# A minibinder against a clostridial DUF2829 protein

The target was a DUF2829 domain-containing protein from Clostridium tyrobutyricum, possibly a single domain of it: MENLTICDFGYAIKELKEGFKVRRQGWNGKGMFLTLFKPQVLIAKSEDGRVGEKEWLIPGDIKLEIQKTVYLKTVQDALVPWTPSQTDMLATDWERA

The starting design was a 68-residue minibinder: SRETERRDLGDYLAEIVRVPHGEGAIYTITLRRKGSEARPRLRFEIPANLALLRENIFKVFIDRLIAQ

Modelled complex:
């Protein structure tokens, strides 16, 4: 029996979680895809802030948390948070981008 | 490879130095309030997968330095 790969929304979510970009086959926009930013922490290291005569207080290291979010990359090179439509969730034409 | 950008933010001057690192970059932002000798500075890496968020990341770090 031929093994049929179902390219449904579940497949798309699985691929996103594994680090792959995905798209609908029928998307109009050239270069459109979804990507998942996994949780990441950027740490900015503070360097000597004692320069100057008054305390310009060094903030210490600054932590920036990038939250887990699915983004749509648009044809105009913008990343926008993506919210699936019902049609997207029920589609079976998802593929790696 | 090393690039320097300066931004006039009104009461502050920001100097942003970019050095390629792997497929991303390491940035150093130095902020100076006009009329002050203080030069608070932050250094951080933006990996390639976050390149599209570069300006958002800059804004967060600059705002934190200004809030001092």
């Amino acid at each position: 029996m031929e093994n049929l790969t179902i390219c449904d929304f579940g497949y798309a979510i699985k691929e996103l979680k594994e680090g792959f970009k995905v798209r609908r086959q029928g998307w109009n926009g050239k270069g459109m895809f979804l990507t998942l930013f996994k949780p990441q922490v950027l740490i900015a290291k503070s360097e000597d802030g004692r320069v100057g005569e008054k305390e310009w207080l060094i903030p210490g290291d600054i932590k920036l948390e990038i939250q887990k979010t699915v983004y749509l990359k648009t044809v105009q090179d913008a990343l926008v948070p993506w919210t699936p439509s019902q049609t997207d969730m029920l589609a079976t034409d998802w593929e790696r981008a | 490879s090393r690039e320097t950008e300066r931004r006039d933010l009104g009461d502050y001057l920001a100097e942003i130095v970019r050095v390629p690192h792997g497929e991303g970059a390491i940035y150093t932002i130095t902020l100076r309030r006009k009329g002050s000798e203080a030069r608070p500075r932050l250094r951080f890496e933006i990996p390639a997968n976050l390149a599209l968020l570069r300006e958002n990341i800059f804004k967060v770090f600059i705002d934190r330095l200004i809030a001092q």

The site lay mainly along the target's strands. The binder's fourth strand paired with the target backbone at Lys45 and Glu47, while the following loop and helix covered a largely hydrophobic surface formed by the target's Phe37, Leu42, Ala44, Ile62, Leu64 and Ile66. Other binder residues gathered around the target's Trp56. All structures and binding effects here are computed estimates that only experiment could confirm.

## The paired strand

The first variant, L42P/L53I, changed two binder leucines: Leu42, which lay against the target's Ala44, Ser46 and Ile62, and Leu53, which touched its Phe37. This binder was predicted to engage the target less tightly than the starting design. No reliable pose emerged. Proline lacks a backbone NH and may have distorted the strand, although its effect was not isolated.

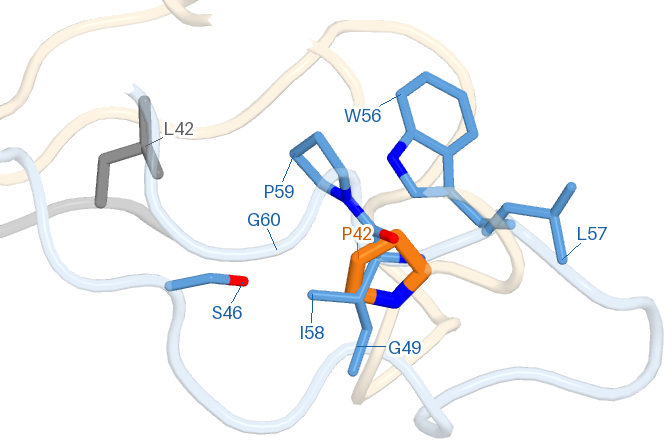
L42P overlaid on the earlier pose near target Ser46, Trp56 and Gly60, with the old side chain gray, the new one orange and target residues blue. These views use one predicted model apiece and draw its polar contacts as dashes; the discussion ignores those that don't recur across predictions.

L42V/L50F/L53H/I57F altered the same leucines, along with Leu50, which contacted the target's Phe37, Gln40, Leu42 and Ile66, and Ile57, which met its Leu42 and Leu64. The computed verdict was detrimental. The binder's placement became uncertain, perhaps because three new rings crowded a surface fitted to aliphatic side chains.

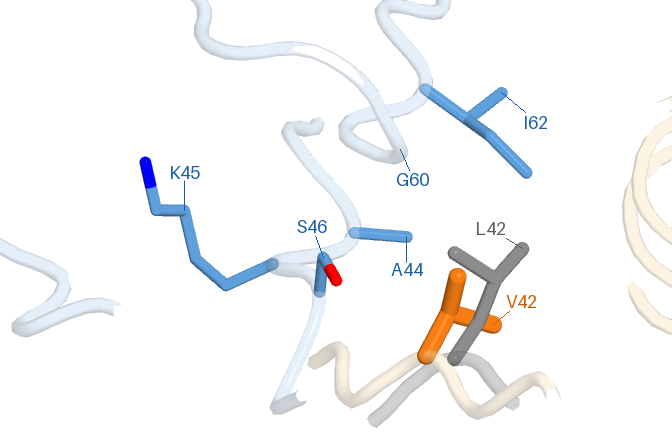
L42V beside target Ala44, Ser46 and Ile62.

L42M/R43V paired another replacement of the binder's Leu42 with one of Arg43, which made a backbone hydrogen bond to the target's Lys45 and a salt bridge to its Glu47. In the model, the pair seemed to hurt binding. Without a dependable pose, either altered packing or the loss of charge could have been responsible.

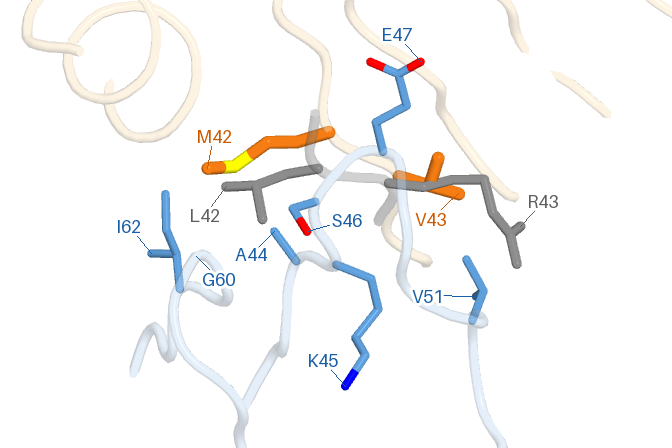
L42M/R43V near target Ala44, Lys45, Glu47 and Ile62.

L42E/R64W replaced two binder residues that both rested on the target's Ile62. Judged against the starting design, it conferred diminished predicted binding. The complex could not be modelled with confidence. Burying glutamate in a nonpolar spot would be costly, though the bulky tryptophan may have contributed. The starting design was retained.

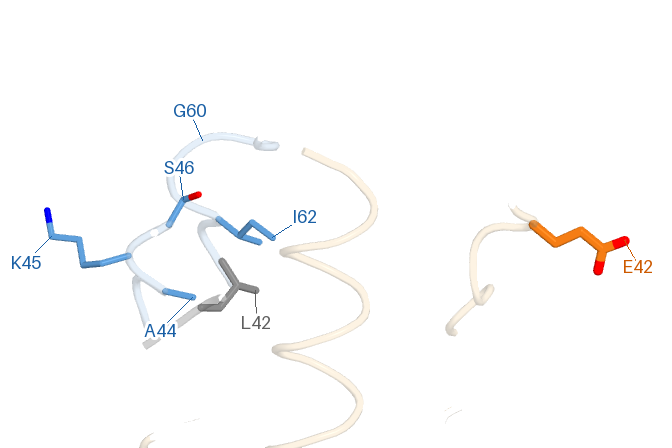
L42E overlaid on the earlier pose, beside target Ala44, Ser46 and Ile62.

## The loop and helix

N49D changed a binder loop asparagine that hydrogen-bonded to the target's Gln40. With this mutation, the binder was expected to bind more tightly, and it became the best design so far. Asp49 kept the bond, binder Leu53 reached the target's Tyr71, and binder Tyr12 and Arg33 left its Trp56. The added negative charge may have suited the target's nearby Lys38.

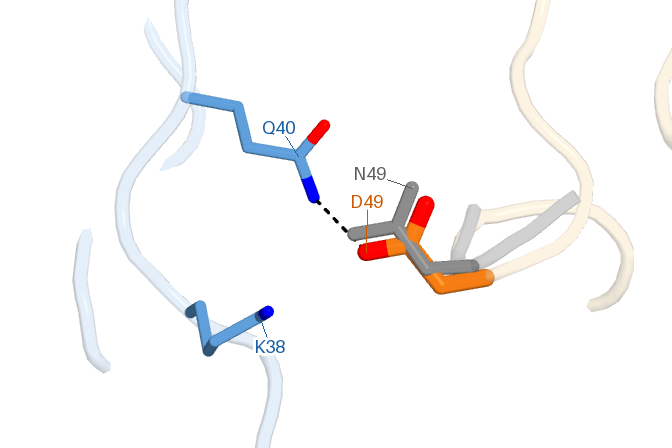
N49D near target Lys38 and Gln40, with the old binder overlaid on the new pose.

F61M replaced a ring on the binder's helix that covered the target's Ala44, Ile62 and Leu64. The variant was predicted to engage the target more tightly than the best design so far, and was carried forward. Met61 retained Ala44 and Ile62, while both it and binder Val60 lost touch with Leu64. A flexible chain may have fitted better, but the contacts alone did not explain the gain.

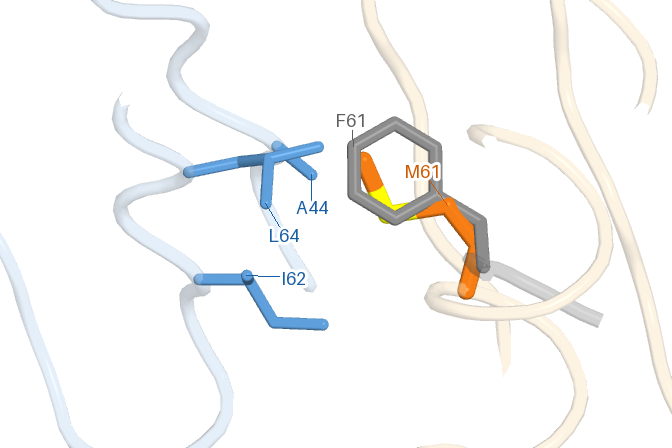
F61M among target Ala44, Ile62 and Leu64.

In H21K/A51M/L52E, the binder's His21 and Ala51 had no lasting target contacts, whereas Leu52 leaned on the target's Phe33. The calculation judged the set beneficial, and all three were kept. Glu52 formed a salt bridge with the target's Lys21, and the other two remained uninvolved. That charge pair was the likeliest cause, though it was not tested alone.

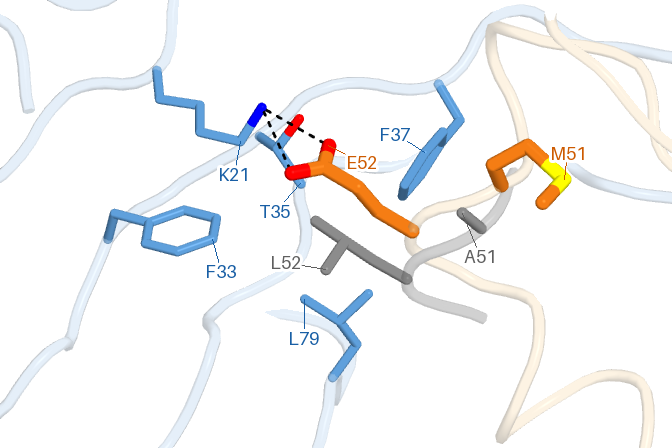
L52E and A51M near target Lys21, Phe33 and Phe37.

## Strand and loop side chains

R43V was next tried alone. Binder Arg43 still held the backbone of the target's Lys45, and now paired with its Asp48. The mutation appeared binding-neutral in the prediction and was not kept. Val43 preserved the backbone bond and traded the salt bridge for contact with the target's Val51. This tolerance suggested that methionine at binder position 42 had been the liability in L42M/R43V.

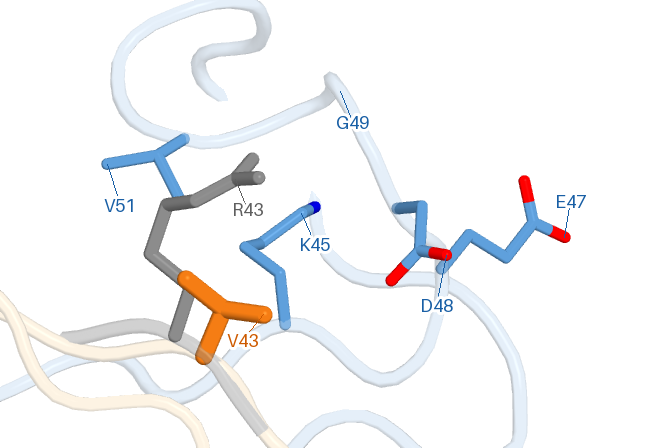
R43V beside target Lys45, Asp48 and Val51.

R43H/F44Y/E45M/D49I changed binder Arg43 again, together with Phe44, which lay on the target's Ala44; Glu45, which grazed its Leu42; and Asp49, which by now bonded to both its Gln40 and Lys38. Against the best design so far, predicted binding was greatly diminished. No convincing pose remained. Isoleucine could not reproduce the aspartate's polar bonds, but any of the four might have contributed.

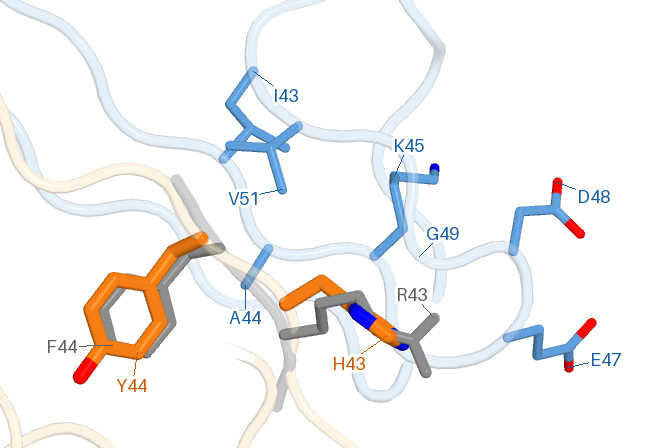
R43H and F44Y near target Ala44, Lys45 and Asp48.

L53M altered a binder leucine that had come to nestle among the target's Phe37, Ile66, Tyr71 and Leu79. With methionine in place, the binder was expected to bind more loosely, so leucine stayed. Met53 kept the other contacts but lost Leu79, suggesting that a branched side chain filled this pocket better.

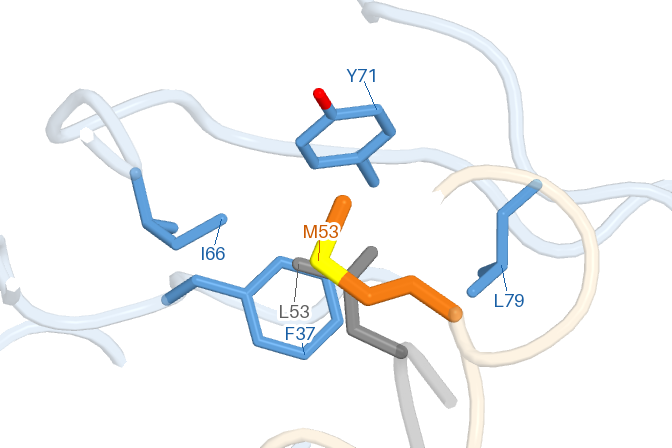
L53M among target Phe37, Ile66, Tyr71 and Leu79.

## The rim of the interface

T28V/P40K/E55R/L65M changed four binder residues that then had no persistent target contact. This binder was predicted to engage the target more tightly, and became the best design so far. The pose shifted: Lys40 met the target's Ile58, and Met65 brushed its Ile62. Binder Arg43 regained the target's Glu47, while binder Arg41 lost a salt bridge to its Asp48. Removing proline may have relaxed the strand, but no single mutation could be credited.

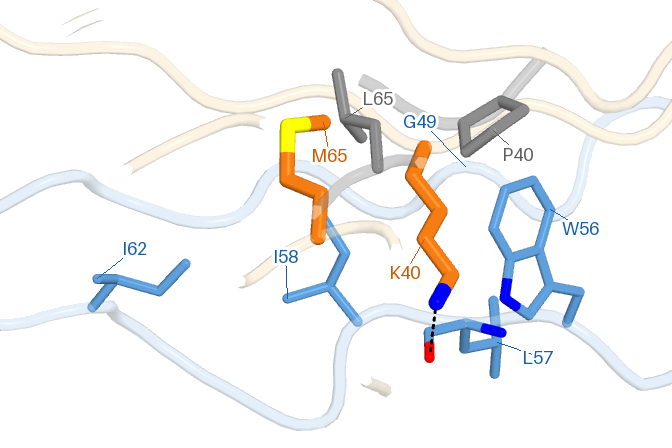
P40K and L65M near target Trp56, Ile58 and Ile62.

A14V enlarged a residue on the binder's second strand, away from the target. The computed effect was inconsequential, and alanine was retained. Valine likewise made no stable contact, which probably explained the indifference.

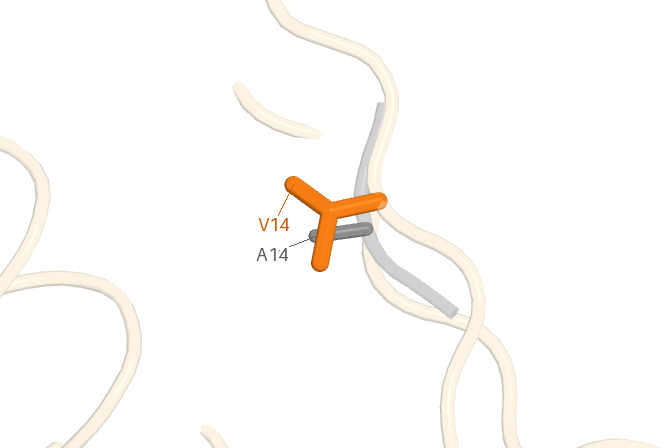
A14V, with no target residue close enough to be drawn.

S36G/E37L/E52W replaced two binder loop residues without regular target contacts, plus Glu52, the partner of the target's Lys21. The modelling indicated that it hurt binding severely. Positions 36 and 37 stayed unengaged, while Trp52 gave up the salt bridge and settled on the target's Phe37, Tyr71 and Leu79. Binder Leu53 lost the latter two, and binder Asn56 lost its hydrogen bond to the Leu79 backbone. The indole apparently competed with its own neighbours for the pocket.

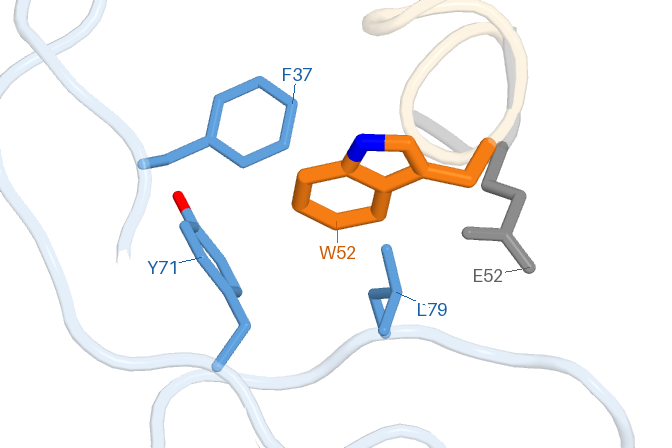
E52W near target Phe37, Tyr71 and Leu79, with the old binder overlaid on the new pose.

## Across strand, loop and helix

R41G removed the side chain of binder Arg41, which held the target's Glu47 through packing, a salt bridge and a backbone hydrogen bond. Judged against the best design so far, it conferred far weaker predicted binding. No trustworthy pose was found. Glycine probably both sacrificed the side-chain contacts and loosened the paired strand.

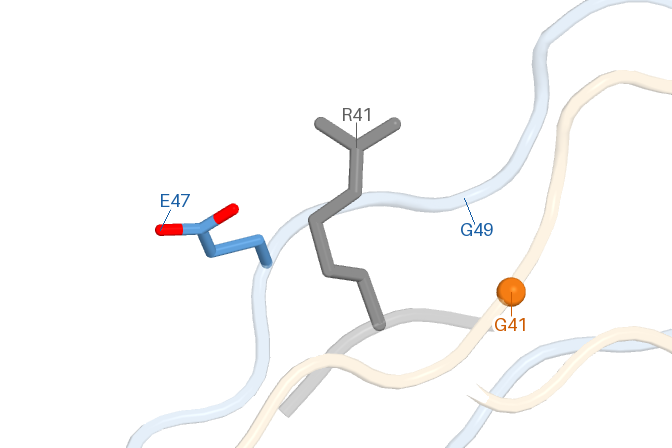
R41G overlaid on the earlier pose, near target Glu47 and Gly49.

L53F/R64W put aromatic rings in place of the binder's pocket-filling Leu53 and its Arg64, which lay on the target's Ile62 and hydrogen-bonded to the Lys63 backbone. With both changes, the binder was expected to bind much more loosely. Its placement was unresolved; crowding in the pocket and loss of the arginine's bond were both plausible causes.

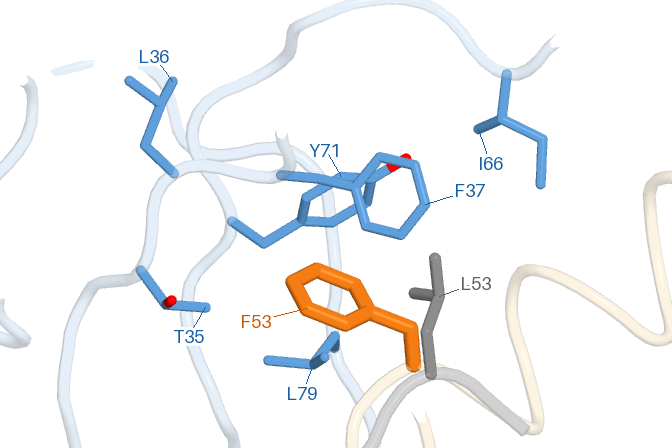
L53F among target Phe37, Ile66, Tyr71 and Leu79.

A38K/V60T changed binder Ala38, which skimmed the target's Trp56, and Val60, which again touched its Leu64. This binder was predicted to engage the target more tightly than the best design so far, and replaced it. Thr60, similar in shape to valine, kept Leu64. The new lysine found no regular partner, and binder Arg43 lost its salt bridge to the target's Glu47. These contacts left the gain unexplained.

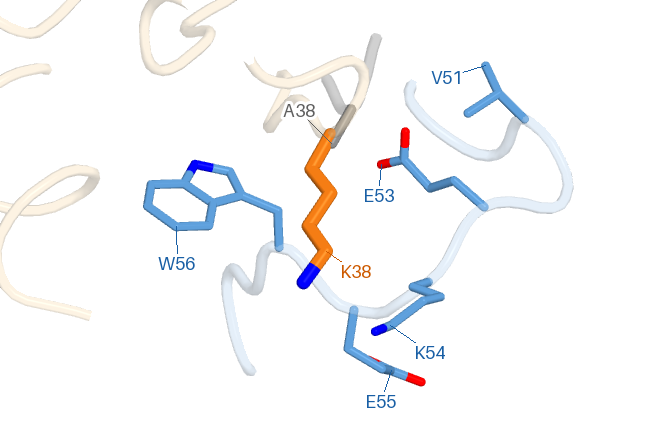
A38K near target Glu53, Glu55 and Trp56.

K38R/L50Q/E52A/L53F altered that unpaired binder lysine, the salt-bridging Glu52, and Leu50 and Leu53, which both rested on the target's Phe37 and Ile66. The computed verdict was strongly detrimental. No credible pose resulted, perhaps because the loop simultaneously lost hydrophobic surface, a charge partner and its fit to the pocket.

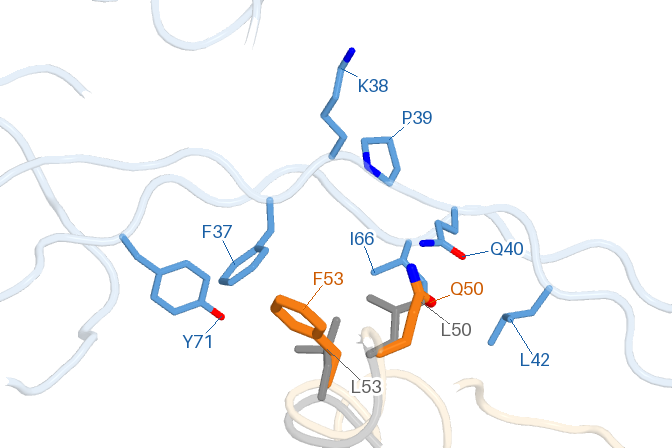
L53F and L50Q near target Phe37, Gln40, Leu42 and Ile66.

## What the target wants

The best design overall carried H21K/T28V/A38K/P40K/N49D/A51M/L52E/E55R/V60T/F61M/L65M and was predicted to bind far better than the start, with a confidently modelled interface: SRETERRDLGDYLAEIVRVPKGEGAIYVITLRRKGSEKRKRLRFEIPADLMELRRNIFKTMIDRMIAQ

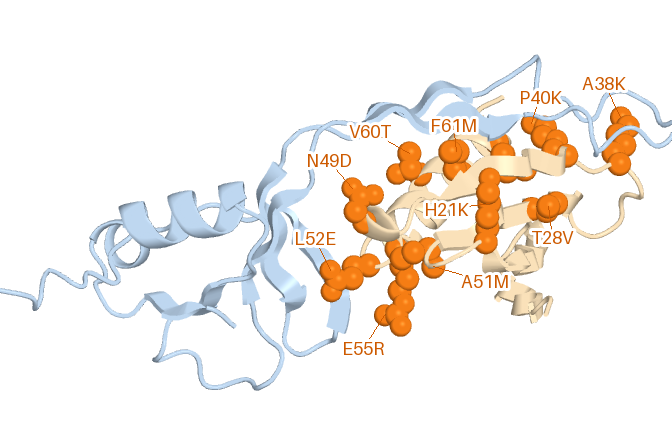
The final complex, with the target pale blue, the binder pale orange and side chains that differ from the start as orange spheres.

The predictions favored a binder strand paired with the target's backbone at Lys45, with binder Leu42 and Phe44 covering the target's Ala44. Binder position 43 accepted arginine or valine. Position 41 preferred arginine to glycine, although it was not among the final model's firm contacts.

Across the hydrophobic surface, they favored aliphatic binder side chains: leucine at 50 and 53 around the target's Phe37 and Ile66, isoleucine at 57 on its Leu42 and Leu64, and methionine at 61 on its Ala44, Ile62 and Leu64. Polar binder residues bordered this core, with Asp49 bonding to the target's Gln40, Glu52 to its Lys21, and Asn56 and Arg64 to the backbone of its Leu79 and Lys63, respectively.

The predictions argued against glycine at binder position 41 and methionine at 53. Every variant that replaced binder Leu42, or introduced an aromatic ring at 50, 52, 53, 57 or 64, also fared worse, although those mutations were tested only in combination.